The target is the ubiquitin-like domain of rice transcription initiation factor TFIID subunit 1: MTAIVMTLGGKGVKFLVNAEETPLSVKSKASKKLEFKPSEKIKLFCSGKELQDDISLAMQNVRPNSILHVVRTEIHL

The starting binder is an antibody Fv: VH: DVKLQESGGGLVQPGGSLKLSCAASGFTSSIGDMSWVRQTPEKRLEWVAYISDNDGFIYYPDTVKGRFTISRDNAKNTLYLQMNSLKEDTAMYYCARQRPFSEDYWIIDVWGAGTTVTVSS VL: DIQMTQSPSSLSASLGGKVTITCKASQDVDDYVAWYQHKPGKGPRLLIHYADKLQPGIPSRFSGSGSGRDYSFSISNLEPEDIATYYCLQNHDSITFGGGTKLEIK

A model of the two together, with the target as the first chain:
Amino acid sequence: MTAIVMTLGGKGVKFLVNAEETPLSVKSKASKKLEFKPSEKIKLFCSGKELQDDISLAMQNVRPNSILHVVRTEIHL
Amino acid sequence: DVKLQESGGGLVQPGGSLKLSCAASGFTSSIGDMSWVRQTPEKRLEWVAYISDNDGFIYYPDTVKGRFTISRDNAKNTLYLQMNSLKEDTAMYYCARQRPFSEDYWIIDVWGAGTTVTVSS
Amino acid sequence: DIQMTQSPSSLSASLGGKVTITCKASQDVDDYVAWYQHKPGKGPRLLIHYADKLQPGIPSRFSGSGSGRDYSFSISNLEPEDIATYYCLQNHDSITFGGGTKLEIK
Repeated sequence: MTAIVMTLGGKGVKFLVNAEETPLSVKSKASKKLEFKPSEKIKLFCSGKELQDDISLAMQNVRPNSILHVVRTEIHL
Repeated sequence: DVKLQESGGGLVQPGGSLKLSCAASGFTSSIGDMSWVRQTPEKRLEWVAYISDNDGFIYYPDTVKGRFTISRDNAKNTLYLQMNSLKEDTAMYYCARQRPFSEDYWIIDVWGAGTTVTVSS
Repeated sequence: DIQMTQSPSSLSASLGGKVTITCKASQDVDDYVAWYQHKPGKGPRLLIHYADKLQPGIPSRFSGSGSGRDYSFSISNLEPEDIATYYCLQNHDSITFGGGTKLEIK
């Protein structure tokens, strides 16, 4: 299925994903495509809720053409 | 023809609260993704709140996080901004609609005329 | 946050002339840049999106260009109605604006 990862601001990137895939896999693809820094952690949100890395996309109600909002968090000391 | 009009601005003391409204008209389906953007007295534009159309995603920058609350009432085609603990928040506040131009690109395409908030002792 | 450094902060030009305004991003923004016109008492008006795409209904004398971190906006054949403040915006990640350019026509 296709999912759209959307940055804050309106940049969207389409990914082909499996329903059994985890958000961790999607975060990895998004981080590479969007060139996020290794020191940045990212969160994904679907339907206003943060996706949990250890639960499949399907189990968290991610559907074909869902918008996944990606938010970057810098690591502070 | 989509039109946005803000209201609810005024003079408020530091530490006070104010709720802004934005009435939307002229759309054919949903209003779309919505934002509040403010213009400071120095004429800088700052994005201060975002709410998605249909999935409940909300974002605030750190400058207002915990103090401002964006909400929408789709039955009334109205966007709200609840502002609490006001301090360096004097500005013209605009509501704005963001819509897709393509599968991978969304942009703010419609703005209201703005409402003025003045925080003064 | 991605910073947008807009230059100049103000300029004055003659009717029928041409002006160019620039924005430099603090990182590559992959053409996710838009340009807005703002007049007192009105909301900003979208002119250019995605670096060089003209909004429907906007005169072709408005144009945009650039890539990476460096973006330009030009108005040719200046008219009195072009008196305004102009802003760039990036929407690659978050939304941030340039500091604005006040255009006066002498």

The site runs along the target's Leu8–Gly9 loop and flanking strands, across to Phe45, His69 and Val71, and includes the positively charged Lys11, Lys14 and Arg72. Binder residues are marked VH or VL and numbered sequentially along each chain; unmarked residues are the target's. All structures and binding outcomes here are computed, not measured. Each variant is built on and compared with the baseline, the best design so far.

Would VH Asp55Glu + VH Gln98Val + VL Asp30Asn outcompete the baseline? VH Asp55 touches Ser47 and hydrogen-bonds to Gly48 and His69, VH Gln98 bonds to Gly9's backbone, and VL Asp30 forms a salt bridge with Lys11.

Prediction: No, it would lose heavily. No reliable pose emerges, so contacts cannot explain why.

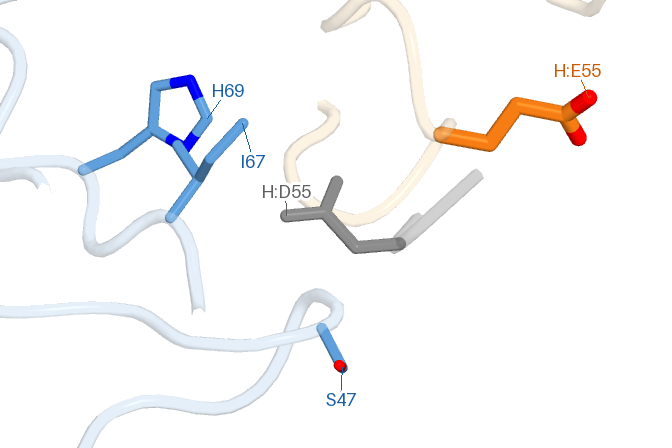
VH Asp55Glu, with the old side chain gray, the new one orange, and target Ser47, Ile67 and His69 blue. Each close-up shows one of several predicted models, with close polar atoms joined by dashes; the text counts only contacts that most of the models share.

Which is predicted to bind more strongly, VH Asp55Tyr + VH Asp104Ala or the baseline? VH Asp55 bonds to Gly48 and His69, while VH Asp104 pairs backbones with Gly12.

Prediction: The baseline. Alanine keeps the Gly12 bond, but tyrosine trades both hydrogen bonds for contact with Ile67, making it the likelier culprit.

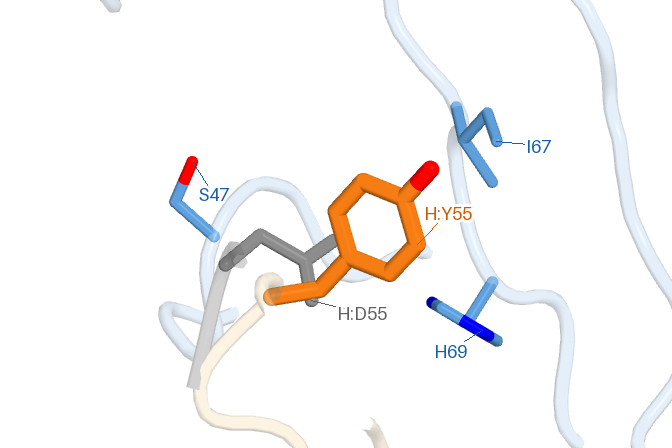
VH Asp55Tyr with target Ser47, Ile67 and His69.

Does VH Asp55Gly, which removes the side chain bonded to His69, reduce predicted binding?

Prediction: Yes, it does. Glycine makes no lasting contact, VH Gly56 takes over the Gly48 bond, and VH Phe57 leaves Val71. The aspartate probably helps position this loop.

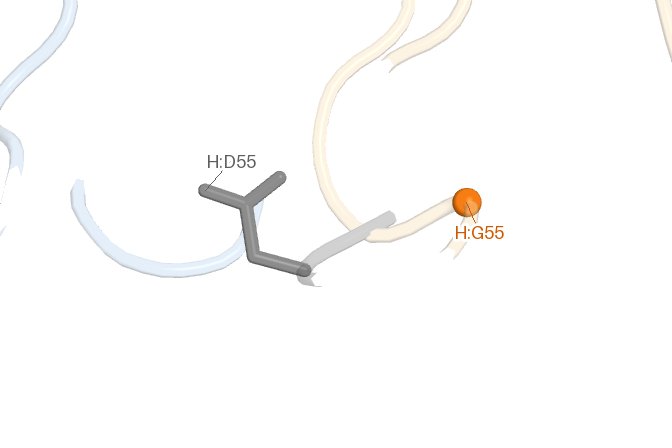
VH Asp55Gly, with the old binder laid onto the new pose and no target residue close enough to draw.

Would VH Asp104Thr outcompete the baseline? This aspartate rests against Gly12, bonded backbone to backbone.

Prediction: Yes, plausibly it would. Threonine keeps both contacts and also leans on Lys14, suggesting that its branched side chain fits better along the target strand. This becomes the baseline.

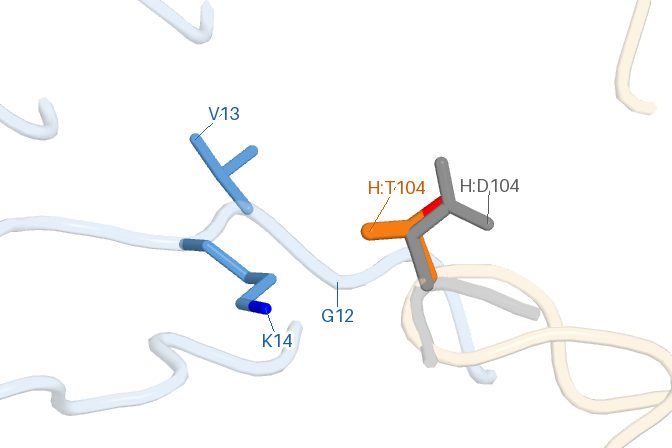
VH Asp104Thr with target Gly12, Val13 and Lys14.

How does VH Asp55Glu + VH Thr104Ser + VL Asp30Ser rank against the baseline? VH Asp55 bonds to Gly48 and His69, VH Thr104 touches Gly12 and Lys14, and VL Asp30 pairs with Lys11.

Prediction: The baseline is expected to bind more strongly. Glutamate bonds to Ser47 instead of His69, VH Ser104 loses Lys14, and VL Ser30 swaps the salt bridge for a hydrogen bond to Glu35. Any of these could contribute.

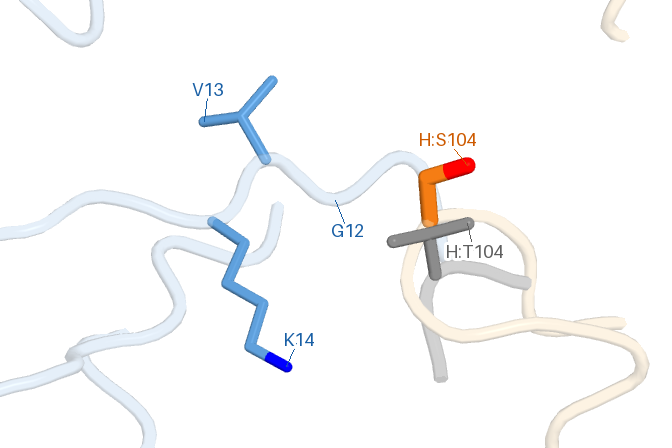
VH Thr104Ser with target Gly12, Val13 and Lys14.

Does VH Phe57Trp + VH Tyr59Asp + VL Ile95Thr reduce computed binding? VH Phe57 nestles among Leu8, Phe45, His69 and Val71, VH Tyr59 touches Leu8, and VL Ile95 grazes Gly9.

Prediction: Yes, sharply. Disrupted hydrophobic packing is a reasonable guess, but there is no dependable pose to check.

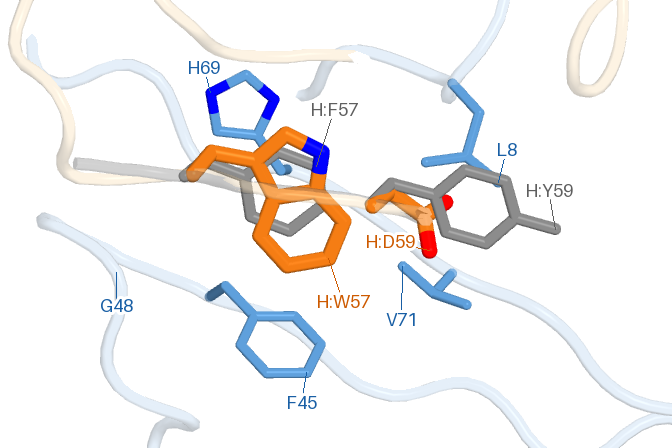
VH Phe57Trp + VH Tyr59Asp laid onto the earlier pose, with target Leu8, Phe45, His69 and Val71.

Would VH Tyr59Asp + VL Asp30Asn beat the baseline? The original residues contact Leu8 and Lys11, respectively.

Prediction: No, plausibly it would lose. VH Asp59 still meets Leu8, while VL Asn30 turns to Glu35. Placing a charge against leucine and giving up a salt bridge may both be costly.

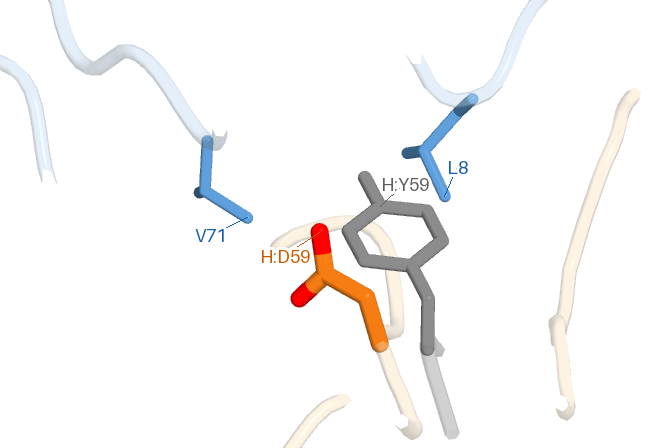
VH Tyr59Asp with target Leu8 and Val71.

Which is expected to bind more strongly, VH Ser52Arg + VL Tyr32Lys + VL His92Arg or the baseline? VH Ser52 brushes His69, both VL residues lie against Lys11, and VL His92 also hydrogen-bonds to Thr7 and Lys11.

Prediction: The baseline, by far. The variant's pose is uncertain, though three added positive charges probably suit this lysine- and arginine-bearing site poorly.

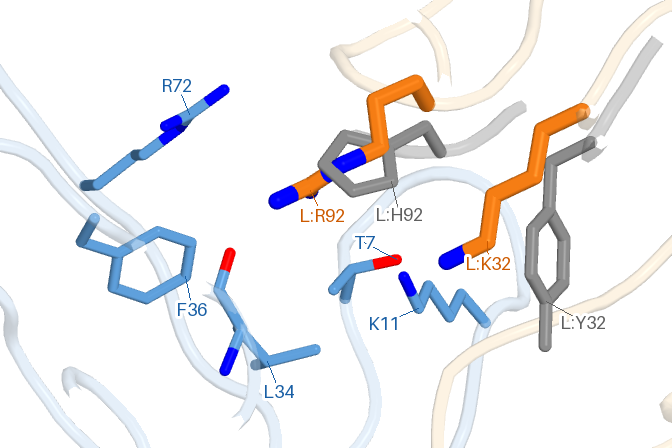
VL His92Arg + VL Tyr32Lys laid onto the earlier pose, with target Thr7, Lys11 and Arg72.

Does VH Thr104Asn + VH Trp106Leu + VL Tyr32Trp weaken predicted binding? VH Thr104 touches Gly12 and Lys14, VH Trp106 covers Met6 and Gly10, and VL Tyr32 flanks Lys11.

Prediction: Yes, greatly. The backbone bonds and Lys11 packing survive, but VH Asn104 loses Lys14 and VH Leu106 misses Met6. Lost side-chain packing is the likely cost, though no single mutation can be blamed.

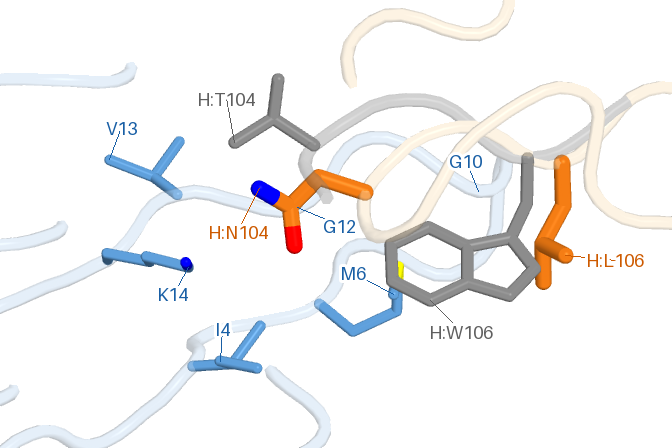
VH Thr104Asn + VH Trp106Leu with target Met6, Gly10, Gly12 and Lys14.

Would VL Asp93Asn outcompete the baseline? The aspartate touches Thr7 and forms a salt bridge with Arg72.

Prediction: Plausibly not; they look evenly matched. Asparagine still rests on Arg72, so the salt bridge seems dispensable, perhaps because water competes for those charges.

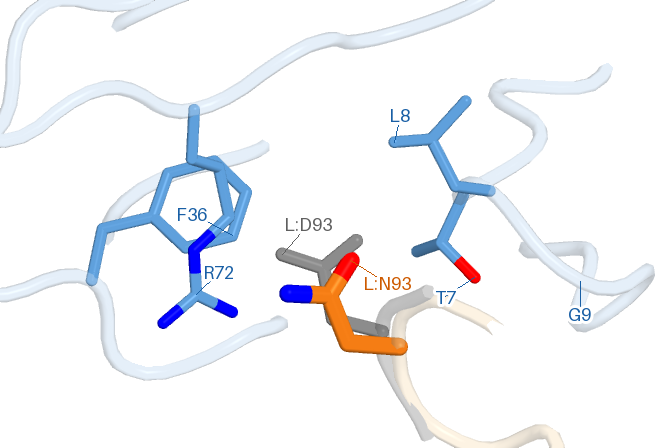
VL Asp93Asn with target Thr7, Leu8, Gly9 and Arg72.

How does VH Arg99Asn + VH Phe101Tyr + VL His92Asn rank against the baseline? Neither VH residue consistently touches the target, while VL His92 bonds to Thr7 and Lys11.

Prediction: The variant is expected to be stronger, and all three mutations carry forward. VL Asn92 keeps both hydrogen bonds, and VH Trp106 shifts some packing from Gly10 to Ile67. The contacts do not reveal which mutation helps.

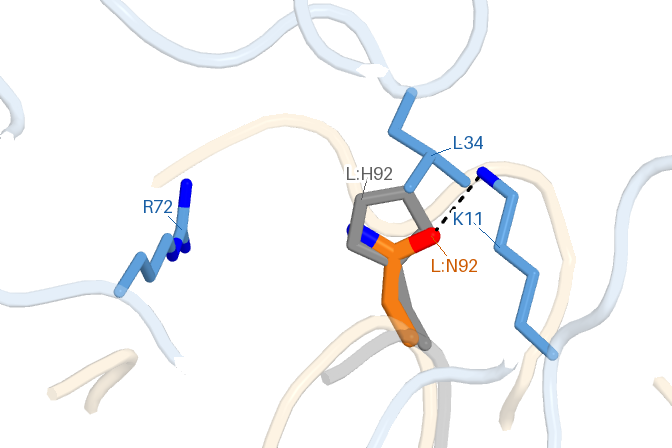
VL His92Asn with target Lys11, Leu34 and Arg72.

Does VH Tyr50Phe + VH Gln98Leu + VL Asp30Gln reduce computed binding? VH Tyr50 grazes Leu8 and His69, VH Gln98 bonds to the Leu8–Gly9 backbone, and VL Asp30 pairs with Lys11.

Prediction: No, binding is expected to hold, and the baseline stays. Phenylalanine keeps the light contacts, leucine drops the backbone bonds, and VL Gln30 hydrogen-bonds to Lys11 while touching Glu35. The losses may be minor or offset.

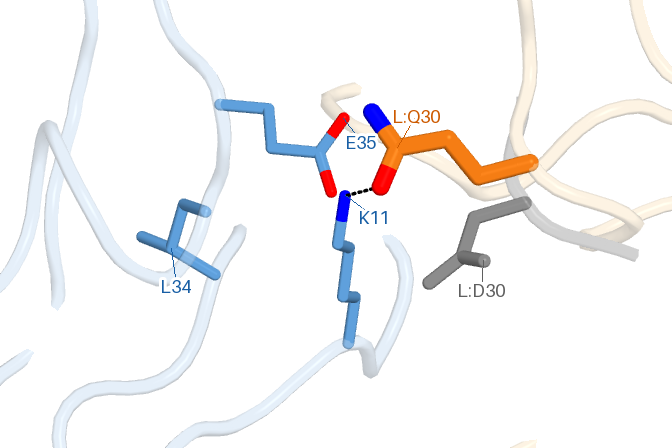
VL Asp30Gln with target Lys11, Leu34 and Glu35.

Would VH Gln98Arg + VH Pro100Lys beat the baseline? The glutamine bonds to the Leu8–Gly9 backbone, and the proline makes no lasting contact.

Prediction: Yes, plausibly, and both join the baseline. Arginine bonds to Leu8's backbone, while lysine finds no steady partner. VH Asp55 regains its His69 bond and VH Trp106 returns to Gly10, although VH Glu103 loses its salt bridge with Lys14. The benefit may be indirect, through loop shape.

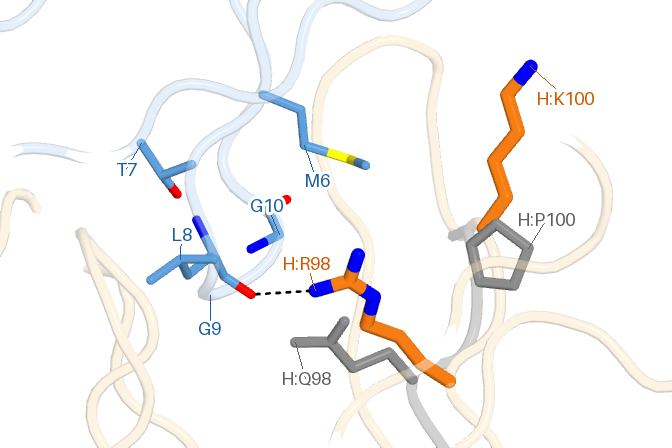
VH Gln98Arg + VH Pro100Lys with target Met6 through Gly10.

Which is predicted to bind more strongly, VH Phe57Ser or the baseline? The phenylalanine ring contacts Leu8, Phe45, His69 and Val71.

Prediction: The baseline, by a wide margin. Serine touches only Ser47, and VH Asp55 loses both hydrogen bonds. VH Tyr59 now reaches Phe45 and His69, but apparently cannot replace the ring on this largely hydrophobic patch.

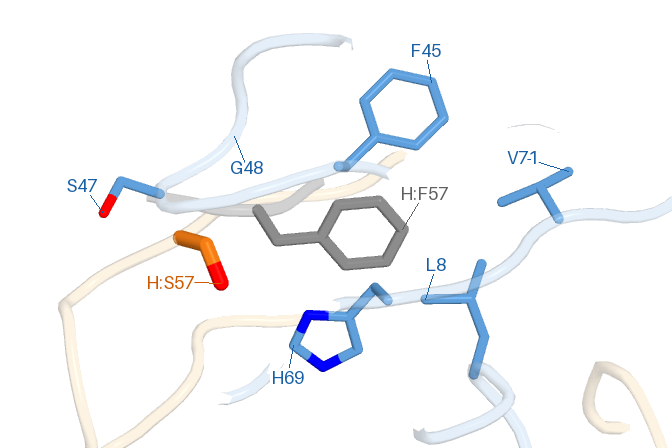
VH Phe57Ser with target Leu8, Phe45, Ser47, His69 and Val71.

Does VH Phe57Gly + VL Asn91Ser reduce predicted binding? The phenylalanine covers that same patch, and the asparagine bonds to Gly9's backbone.

Prediction: Yes, severely. Glycine only skims Ser47 and Gly48, serine touches Gly9 without bonding, and VH Asp55 again loses its hydrogen bonds. Given the previous variant, the missing ring could be explanation enough.

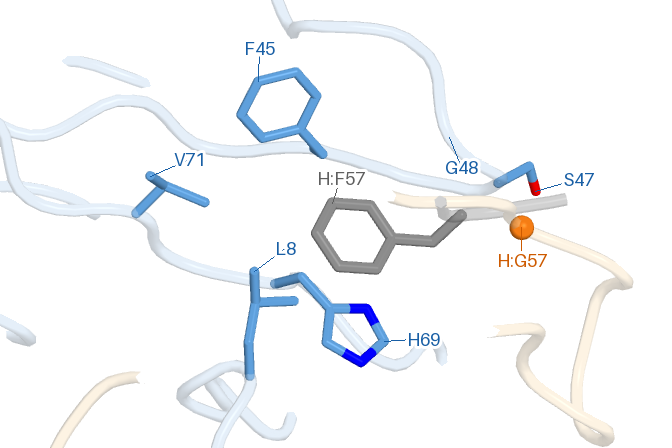
VH Phe57Gly with target Leu8, Phe45, His69 and Val71.

Would VH Gly56Leu + VL Asn92Thr outcompete the baseline? The glycine brushes Gly48, and the asparagine bonds to Thr7 and Lys11.

Prediction: No, it would fall far behind. Leucine meets Ser47 and VH Asp55 loses both bonds, suggesting that the added bulk displaces the loop. Threonine also gives up the Lys11 hydrogen bond, so the blame may be shared.

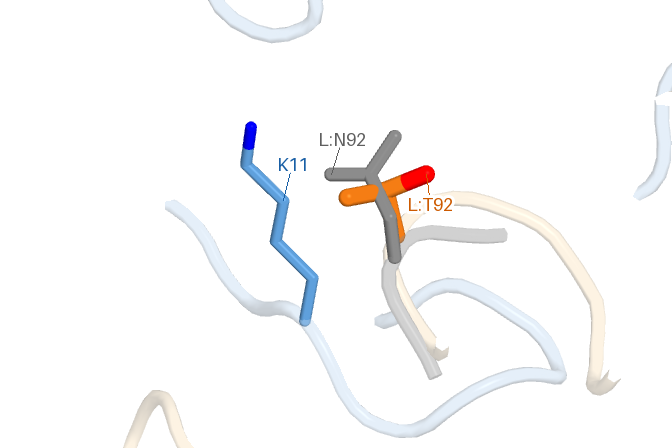
VL Asn92Thr with target Lys11.

How does VH Tyr105Pro rank against the baseline? The tyrosine only grazes Gly10.

Prediction: The baseline is expected to bind far more strongly. Proline grazes Gly10 too, but VH Thr104 loses its Gly12 backbone bond and VH Trp106 its Gly10 packing. Proline's constrained backbone probably distorts both neighbors.

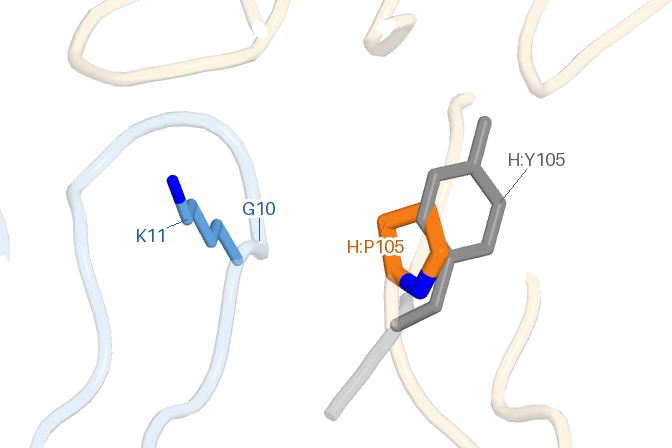
VH Tyr105Pro with target Gly10 and Lys11.

Does VL Gln27Thr weaken computed binding? The glutamine lightly touches Arg72.

Prediction: No, binding is expected to hold, and the baseline is unchanged. Threonine makes no consistent contact, suggesting that this peripheral position contributes little.

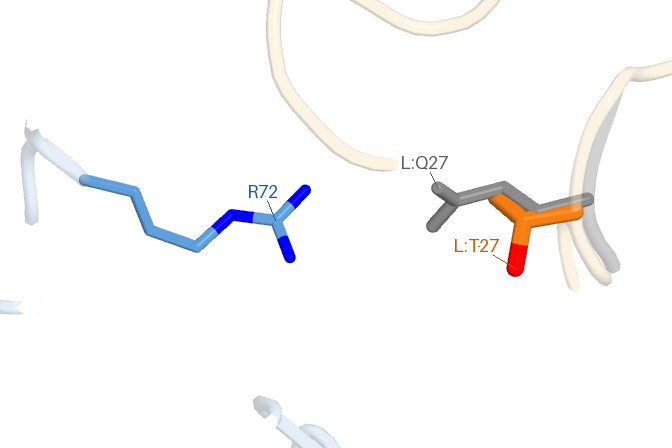
VL Gln27Thr with target Arg72.

The best design overall carries VH Gln98Arg + VH Arg99Asn + VH Pro100Lys + VH Phe101Tyr + VH Asp104Thr + VL His92Asn, and is predicted to bind far better than the start: VH: DVKLQESGGGLVQPGGSLKLSCAASGFTSSIGDMSWVRQTPEKRLEWVAYISDNDGFIYYPDTVKGRFTISRDNAKNTLYLQMNSLKEDTAMYYCARRNKYSETYWIIDVWGAGTTVTVSS VL: DIQMTQSPSSLSASLGGKVTITCKASQDVDDYVAWYQHKPGKGPRLLIHYADKLQPGIPSRFSGSGSGRDYSFSISNLEPEDIATYYCLQNNDSITFGGGTKLEIK

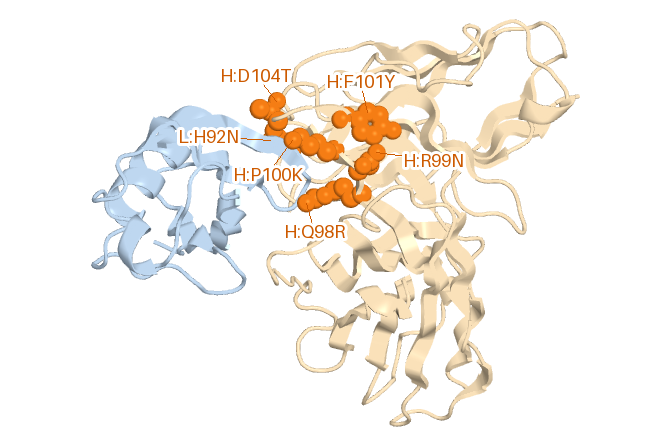
The final complex, with the target pale blue, the binder pale orange, and side chains that differ from the start as orange spheres.

For this target, the predictions favor a phenylalanine at VH 57 over Leu8, Phe45, His69 and Val71, next to a short aspartate at VH 55 that bonds to Gly48 and His69. Along Gly10 to Lys14, they favor backbone pairing, with threonine at VH 104. Evidence from combined mutations, which is less certain, supports glycine at VH 56, tyrosine at VH 59 against Leu8, tryptophan at VH 106 against Met6, and polar partners for Lys11 at VL 30 and VL 92. The new residues at VH 98 to 101 are likewise supported only in combination.

The predictions argue against removing the ring at VH 57, replacing VH Asp55, putting proline at VH 105 and, more tentatively, adding positive charge around Lys11. The salt bridges to Arg72 and Lys14 look negotiable, so packing and backbone fit are the first things to protect.